# Minibinder variants against a PemK/MazF family toxin

The target was a type II toxin-antitoxin system PemK/MazF family toxin from Fructilactobacillus.

Target sequence: MTDEYIPKQKDIIYLDFDPQSGLEIKKRRPALVLSKGDYSERTGLVAVTPITHGQKNHVTSITVKGKEIDGYVNALQFYTFGFRTRHAQYVEKISNRVFIKVMNVIRQIF

Starting binder sequence: MSREDRIIAGIVKNTKYEEDDDGGIALDVDVRRMSDAARPALGSLMFSIFDGKPFSPLEQRVLDAFRAAQ

Here is the predicted structure of the unmutated complex.
Amino acid sequence: MTDEYIPKQKDIIYLDFDPQSGLEIKKRRPALVLSKGDYSERTGLVAVTPITHGQKNHVTSITVKGKEIDGYVNALQFYTFGFRTRHAQYVEKISNRVFIKVMNVIRQIF
Amino acid sequence: MSREDRIIAGIVKNTKYEEDDDGGIALDVDVRRMSDAARPALGSLMFSIFDGKPFSPLEQRVLDAFRAAQ
Repeated sequence: MTDEYIPKQKDIIYLDFDPQSGLEIKKRRPALVLSKGDYSERTGLVAVTPITHGQKNHVTSITVKGKEIDGYVNALQFYTFGFRTRHAQYVEKISNRVFIKVMNVIRQIF
Repeated sequence: MSREDRIIAGIVKNTKYEEDDDGGIALDVDVRRMSDAARPALGSLMFSIFDGKPFSPLEQRVLDAFRAAQ
């Protein structure tokens, strides 16, 4: 029996950002999970914000630093994706402090 | 034009929206052009998505307006 991974808030995951491409090279990128696990179980979707390097938008860019992954997230850009079809893979979970900082920036913007 | 119509129009005008085949969505927001009324309405939708809550009528109208603008 295969246990199915369900993305949960504060997870850093890898997933395919463009599985509809004709190219065999997928855009696998790390992302921070913003949605709760209950949402993902019910819908098959996960809300994420990509973790990137070289982000220049310092007002809405938040540093994410984990054991394996570091970079920036942009509070103004997020996606919901089918996490099964995009082969979501758990990497690690970030600290509450980092996650609260991300959510506070999002709340202050909106 | 109603106040809600103006809010929804302002959100759609200042947000790039894409939807994929799985029903996932991508939003890219230009907050500098949003009114003080439009920003919290979009934020409410975003946090309802994050929390997995049912959408309010206004939130549903915003989402429907994104789809209609495609």

Every structure and binding effect described here was predicted by computation, not measured.

## Variant 1

The binder swaps were D to V at position 22 and G to Q at position 52, both in loops. D22 had hydrogen-bonded to target T85, and the G52 backbone to target R42. Introducing them was predicted to lower binding. No reliable pose emerged, but valine cannot make a side-chain hydrogen bond, and glutamine may have restricted a turn that needed glycine.

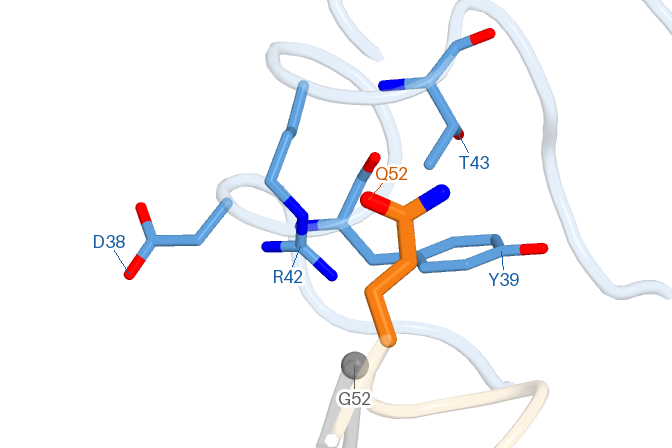
G to Q at position 52, overlaid on the earlier pose, with the old residue gray, the new orange, and target D38, Y39, R42 and T43 blue. Only one of the repeated predictions is pictured each time, with dashes for its possible hydrogen bonds; some don't hold up in repeat predictions, and the text doesn't count them.

## Variant 2

Binder strand 2 received G to T at position 24 and L to R at position 27. G24 had grazed target L45 and T80, while L27 had shared backbone hydrogen bonding and packing with target F78. The pair weakened predicted binding. The complex could not be modelled confidently; a charge replacing leucine against an aromatic ring was a plausible cause.

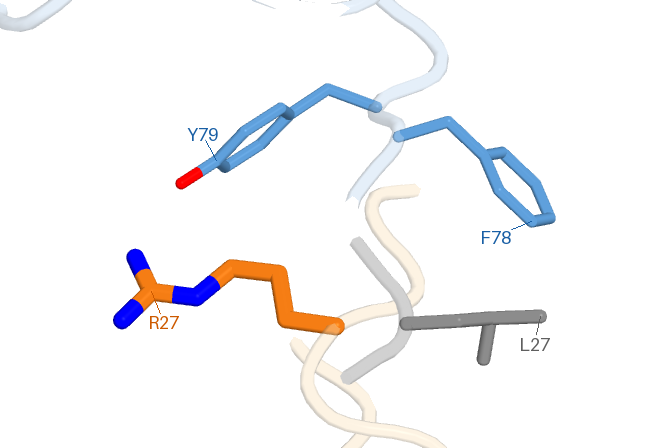
L to R at position 27, with target F78 and Y79.

## Variant 3

Binder helix 2 received R to K at position 39 and F to I at position 50. R39 had touched target I109 and F110, hydrogen-bonding to the I109 backbone. F50 had rested against target L34, A47, F78, M103 and I106, with a backbone bond to K36. The computed call was a large gain, and this became the parent sequence.

K39 kept only F110. I50 kept L34, F78, M103 and the K36 bond, while binder D22 and I49 gained packing against target T85 and Y39, respectively. A smaller side chain at 50 may have let the helix settle better, though neither swap was tested alone.

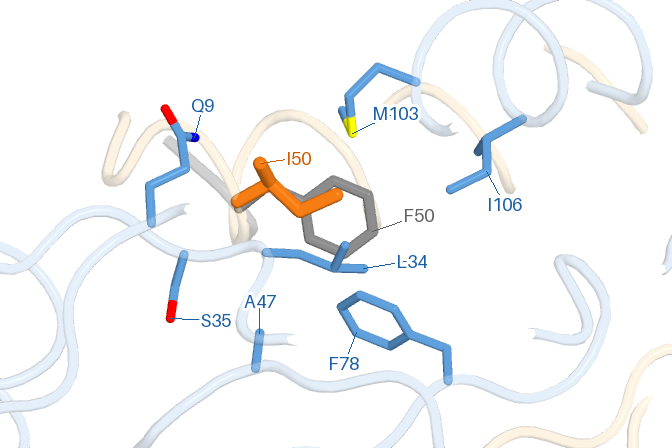
F to I at position 50, with target L34, A47, F78, M103 and I106.

## Variant 4

The swap was I to F at position 25, in strand 2, where I25 had lain against target T80 and bonded to it through the backbone. The takeaway was that predicted binding held about steady. F25 kept those contacts, suggesting room for a larger hydrophobic group. The parent sequence stayed unchanged.

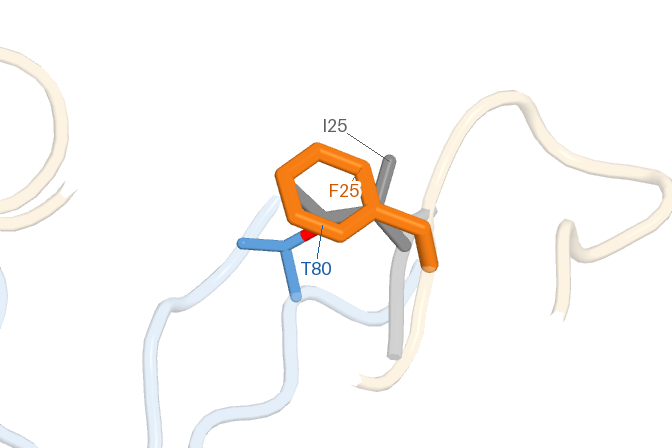
I to F at position 25, with target T80.

## Variant 5

The same binder residue, packed against target T80, underwent I to A at position 25. Relative to the parent sequence, modelled binding deteriorated. The backbone bonds survived, but the T80 packing disappeared, as did the contact between binder K39 and target F110. Alanine was probably too small to support the strand.

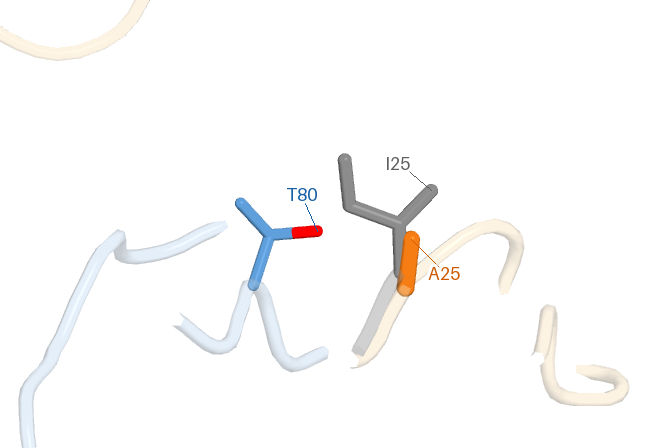
I to A at position 25, with target T80.

## Variant 6

Helix 2 received I to R at position 49 and I to Y at position 50. I49 had touched target Y39 and F78, and I50 had packed against target L34, F78 and M103. Introducing both was predicted to lower binding sharply. No dependable pose remained, perhaps because charged and polar groups are costly to bury in a hydrophobic patch.

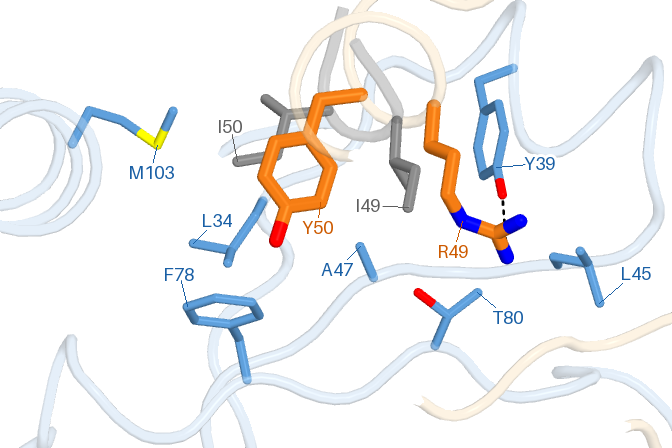
I to R at position 49 and I to Y at position 50, with target L34, Y39, F78 and M103.

## Variant 7

The swaps were K to F at position 39 and M to V at position 46, in helix 2. Both old residues had touched target F110, and M46 also target F78. The pair greatly weakened predicted binding and left the pose uncertain. Valine may have lacked methionine's reach, although the new ring could also have interfered.

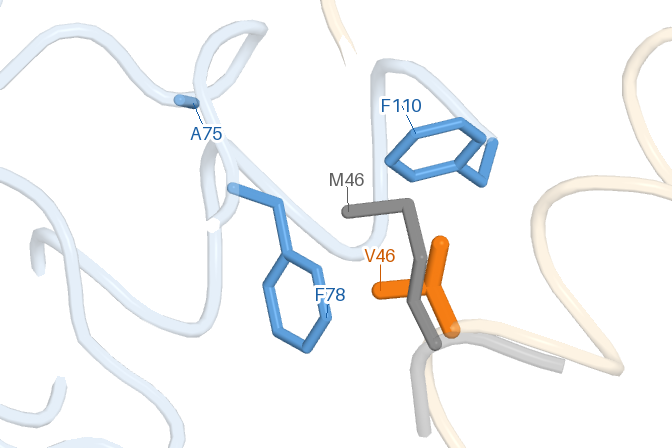
M to V at position 46, with target A75, F78 and F110.

## Variant 8

This variant combined I to F at position 25, beside target T80, with I to V at position 49, beside target Y39 and F78. The computed call was essentially no change, and neither swap was kept. F25 additionally reached target F78, and V49 retained both partners, so a smaller branched residue seemed tolerable there.

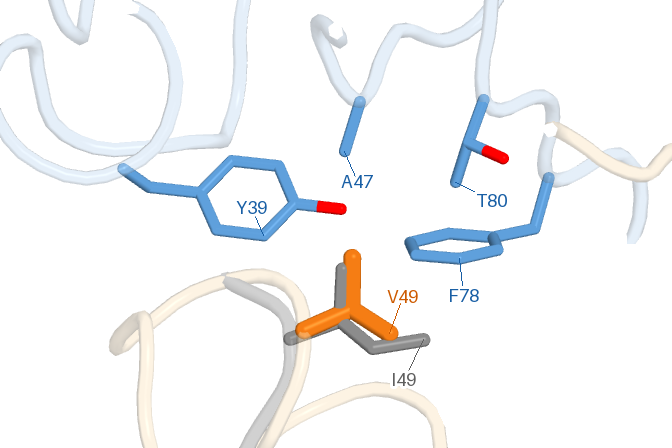
I to V at position 49, with target Y39, A47, F78 and T80.

## Variant 9

Helix 2 received L to M at position 42 and I to V at position 50. L42 had leaned on target F110, and I50 on target L34, F78 and M103. The takeaway was that predicted binding deteriorated severely.

M42 only brushed target I109, and V50 lost M103 and the backbone bond to target K36. Binder K39 and I49 also lost target F110 and Y39, respectively, suggesting that the whole helix had loosened.

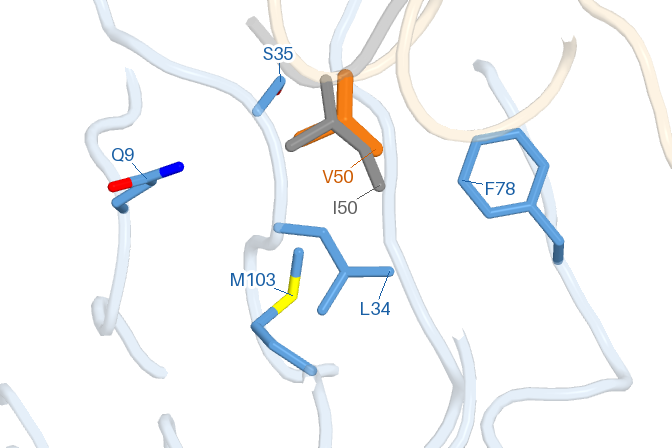
I to V at position 50, with target L34, F78 and M103.

## Variant 10

The swaps were A to E at position 26, in strand 2, and F to A at position 47, in helix 2. A26 had touched target Y79, while F47 had covered target M103, I106 and R107. Against the parent sequence, modelled binding fell steeply. No trustworthy pose resulted; removing the ring probably cost hydrophobic packing, and the added charge may have contributed.

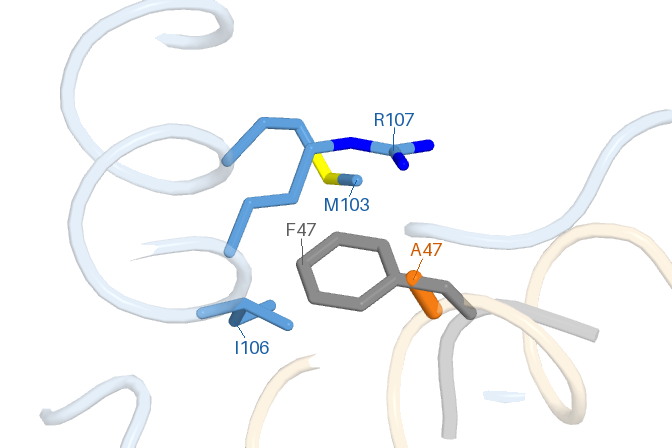
F to A at position 47, with target M103, I106 and R107.

## Variant 11

Here F to S at position 47 accompanied I to V at position 49. F47 had contacted target M103, I106 and R107, and I49 target Y39 and F78. Introducing them was predicted to lower binding greatly, and the binder could not be placed with confidence. Since V49 had been tolerated in variant 8, losing the ring was the likelier cause.

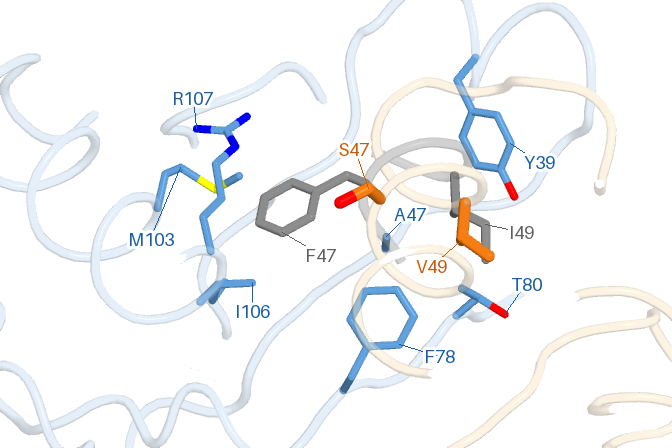
F to S at position 47 and I to V at position 49, with target Y39, F78, M103, I106 and R107.

## Variant 12

The swaps were K to E at position 13, in helix 1, and D to H at position 20, in strand 1. K13 had made no stable target contact, while D20 had formed a salt bridge with target R86. Together they improved predicted binding and entered the parent sequence.

H20 hydrogen-bonded to the target T80 backbone and packed against F81. Binder D22 left target T85, took over the R86 salt bridge, met F81 and G82, and bonded to the G82 backbone. This rearrangement plausibly explained the gain, though E13, still without a stable contact, could have helped indirectly.

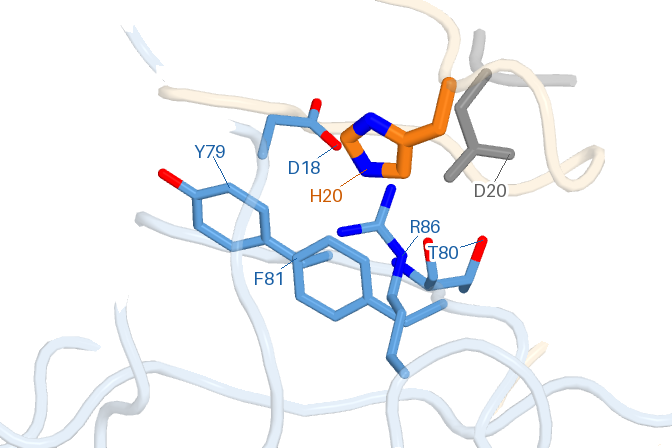
D to H at position 20, with target T80, F81 and R86.

## Variant 13

Helix 2 received F to N at position 47 and D to F at position 51. F47 had covered target M103, I106 and R107, and D51 had formed a salt bridge with target K36. The computed call was a loss. N47 made no lasting contact, while F51 lay against K36 and M103. The new ring apparently could not replace both the old ring and the charge pair.

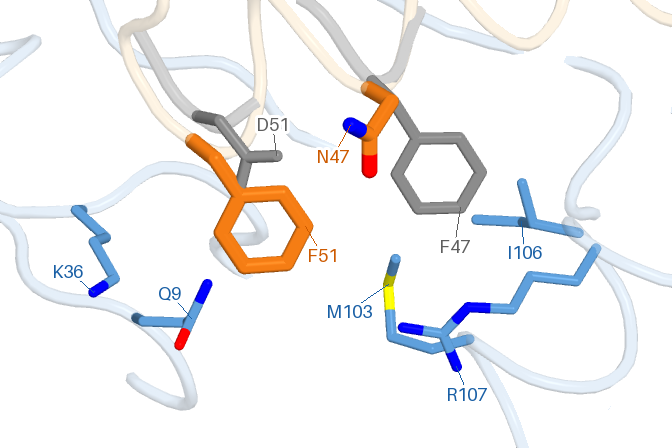
F to N at position 47 and D to F at position 51, with target K36, M103, I106 and R107.

## Variant 14

The swaps were L to I at position 27, paired with target F78, and I to M at position 50, set against target L34, F78 and M103. The takeaway was a large deterioration in predicted binding. Both residues kept their contacts and M50 added target I106, so the contacts did not explain the result.

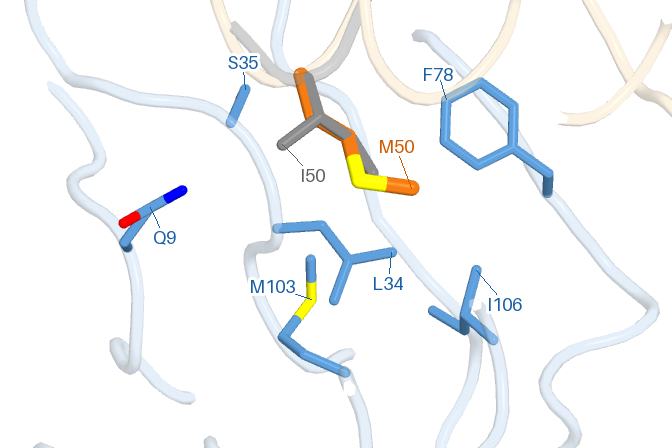
I to M at position 50, with target L34, F78, M103 and I106.

## Variant 15

This variant paired V to I at position 31 with K to L at position 39. Loop residue V31 had touched target L76, I109 and F110, and K39 only F110. Relative to the parent sequence, modelled binding persisted about unchanged, and neither swap was kept. I31 retained only L76, L39 still met F110, and binder D51 lost its salt bridge to target K36. These losses were apparently tolerated or offset.

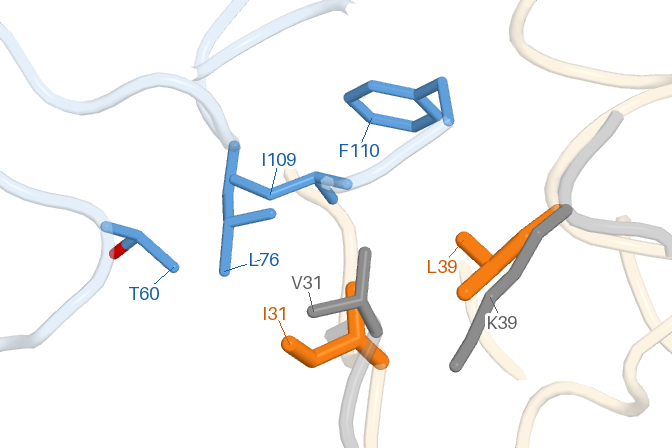
V to I at position 31 and K to L at position 39, with target T60, L76, I109 and F110.

## Variant 16

The swap was P to A at position 40, in helix 2, where proline had only skimmed target F110. Introducing it was predicted to raise binding, and it joined the parent sequence. A40 was equally peripheral, and binder V29 lost packing against target L76, so contacts offered no explanation. Alanine, which favors helices, may have steadied helix 2.

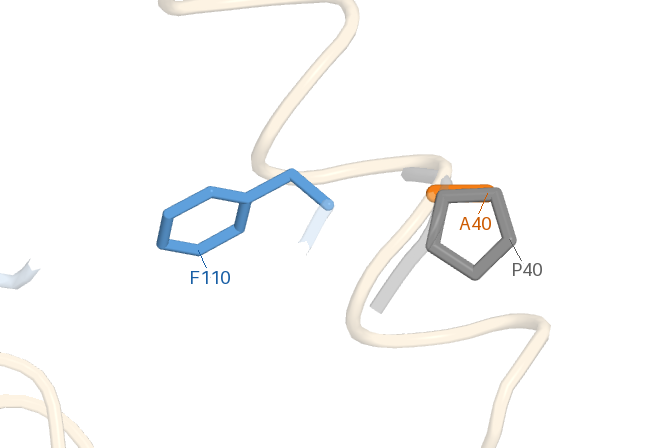
P to A at position 40, with target F110.

## Variant 17

The swaps were G to Q at position 24 and I to M at position 49. G24 had lightly touched target L45, T80 and F81, while I49 had packed against target Y39 and F78. The pair weakened predicted binding severely.

Q24 pressed against target T80, F81 and G82, hydrogen-bonding to R86 and the G82 backbone. However, binder H20 lost T80 and F81, binder D22 lost F81, and M49 lost Y39. Glutamine may have displaced its neighbors, though its effect was not isolated.

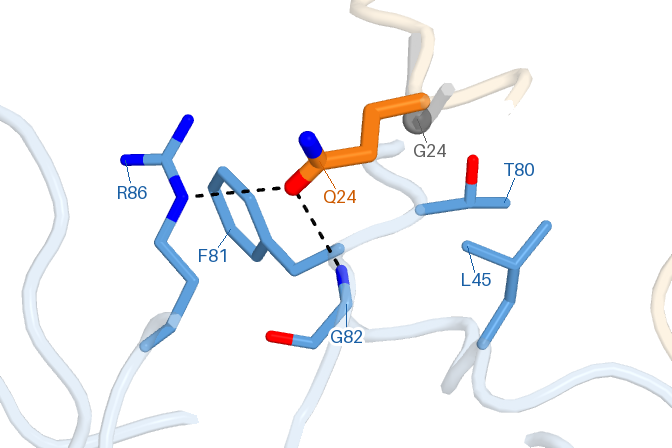
G to Q at position 24, with target L45, T80, F81, G82 and R86.

## Variant 18

The swap was V to Y at position 31, where valine had nestled against target L76, I109 and F110. The computed call was a loss. Y31 kept L76 and I109 but not F110. Variant 15 had tolerated losing that contact, so tyrosine's bulk or polarity seemed the likelier cause.

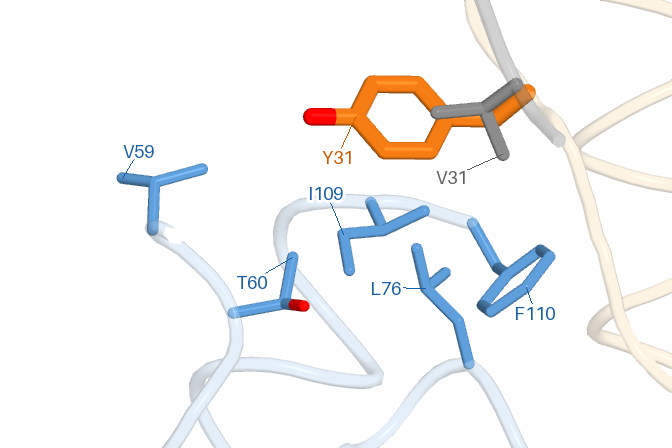
V to Y at position 31, with target L76, I109 and F110.

## Variant 19

The swaps were I to V at position 25, backbone-bonded to target T80, and M to I at position 46, touching target F78 and F110. Compared with the parent sequence, predicted binding deteriorated. Both positions kept their contacts, but binder V31 lost F110. Branching near the backbone at 46 may have shifted the helix, or shortening residue 25 may have mattered.

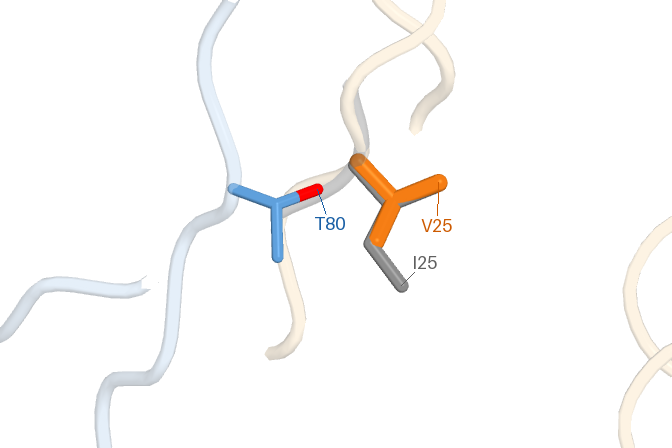
I to V at position 25, with target T80.

## The best design

Variant 16 was best overall, with far better predicted binding than the start. It carried K to E at position 13, D to H at position 20, R to K at position 39, P to A at position 40 and F to I at position 50.

Final sequence: MSREDRIIAGIVENTKYEEHDDGGIALDVDVRRMSDAAKAALGSLMFSIIDGKPFSPLEQRVLDAFRAAQ

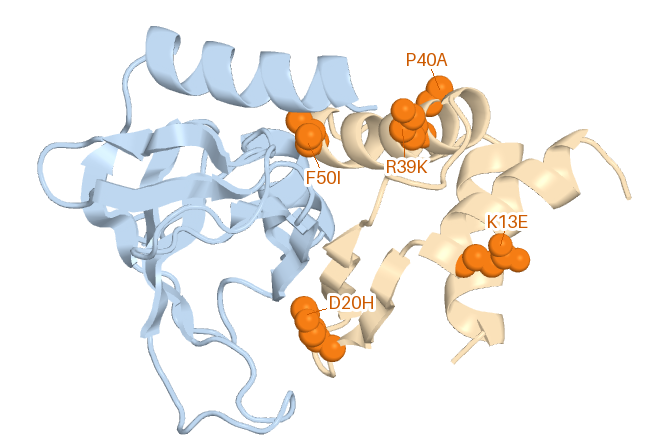
The final complex, with the target pale blue, the binder pale orange and side chains differing from the start as orange spheres.

## What this target wanted

The predictions favored a binder strand pairing through positions 25, 27 and 29 with the backbone of target T80, F78 and L76. Isoleucine or phenylalanine suited 25, and leucine suited 27. Glycine at 24 appeared to leave room for binder H20 and D22 to engage target F81 and its polar neighbors.

They also favored a hydrophobic face on helix 2: L42 and M46 against target F110, F47 over target M103, I106 and R107, isoleucine or valine at 49 against target Y39, and I50 against target L34, F78 and M103. Alanine was preferred to proline at 40, and a compact aliphatic residue suited loop position 31.

The predictions disfavored alanine at binder position 25 and tyrosine at 31. On the less direct evidence of paired swaps, they also argued against removing the ring at 47, enlarging G24, placing arginine at 27 or 49, or replacing M46 or I50, even with similar hydrophobic residues.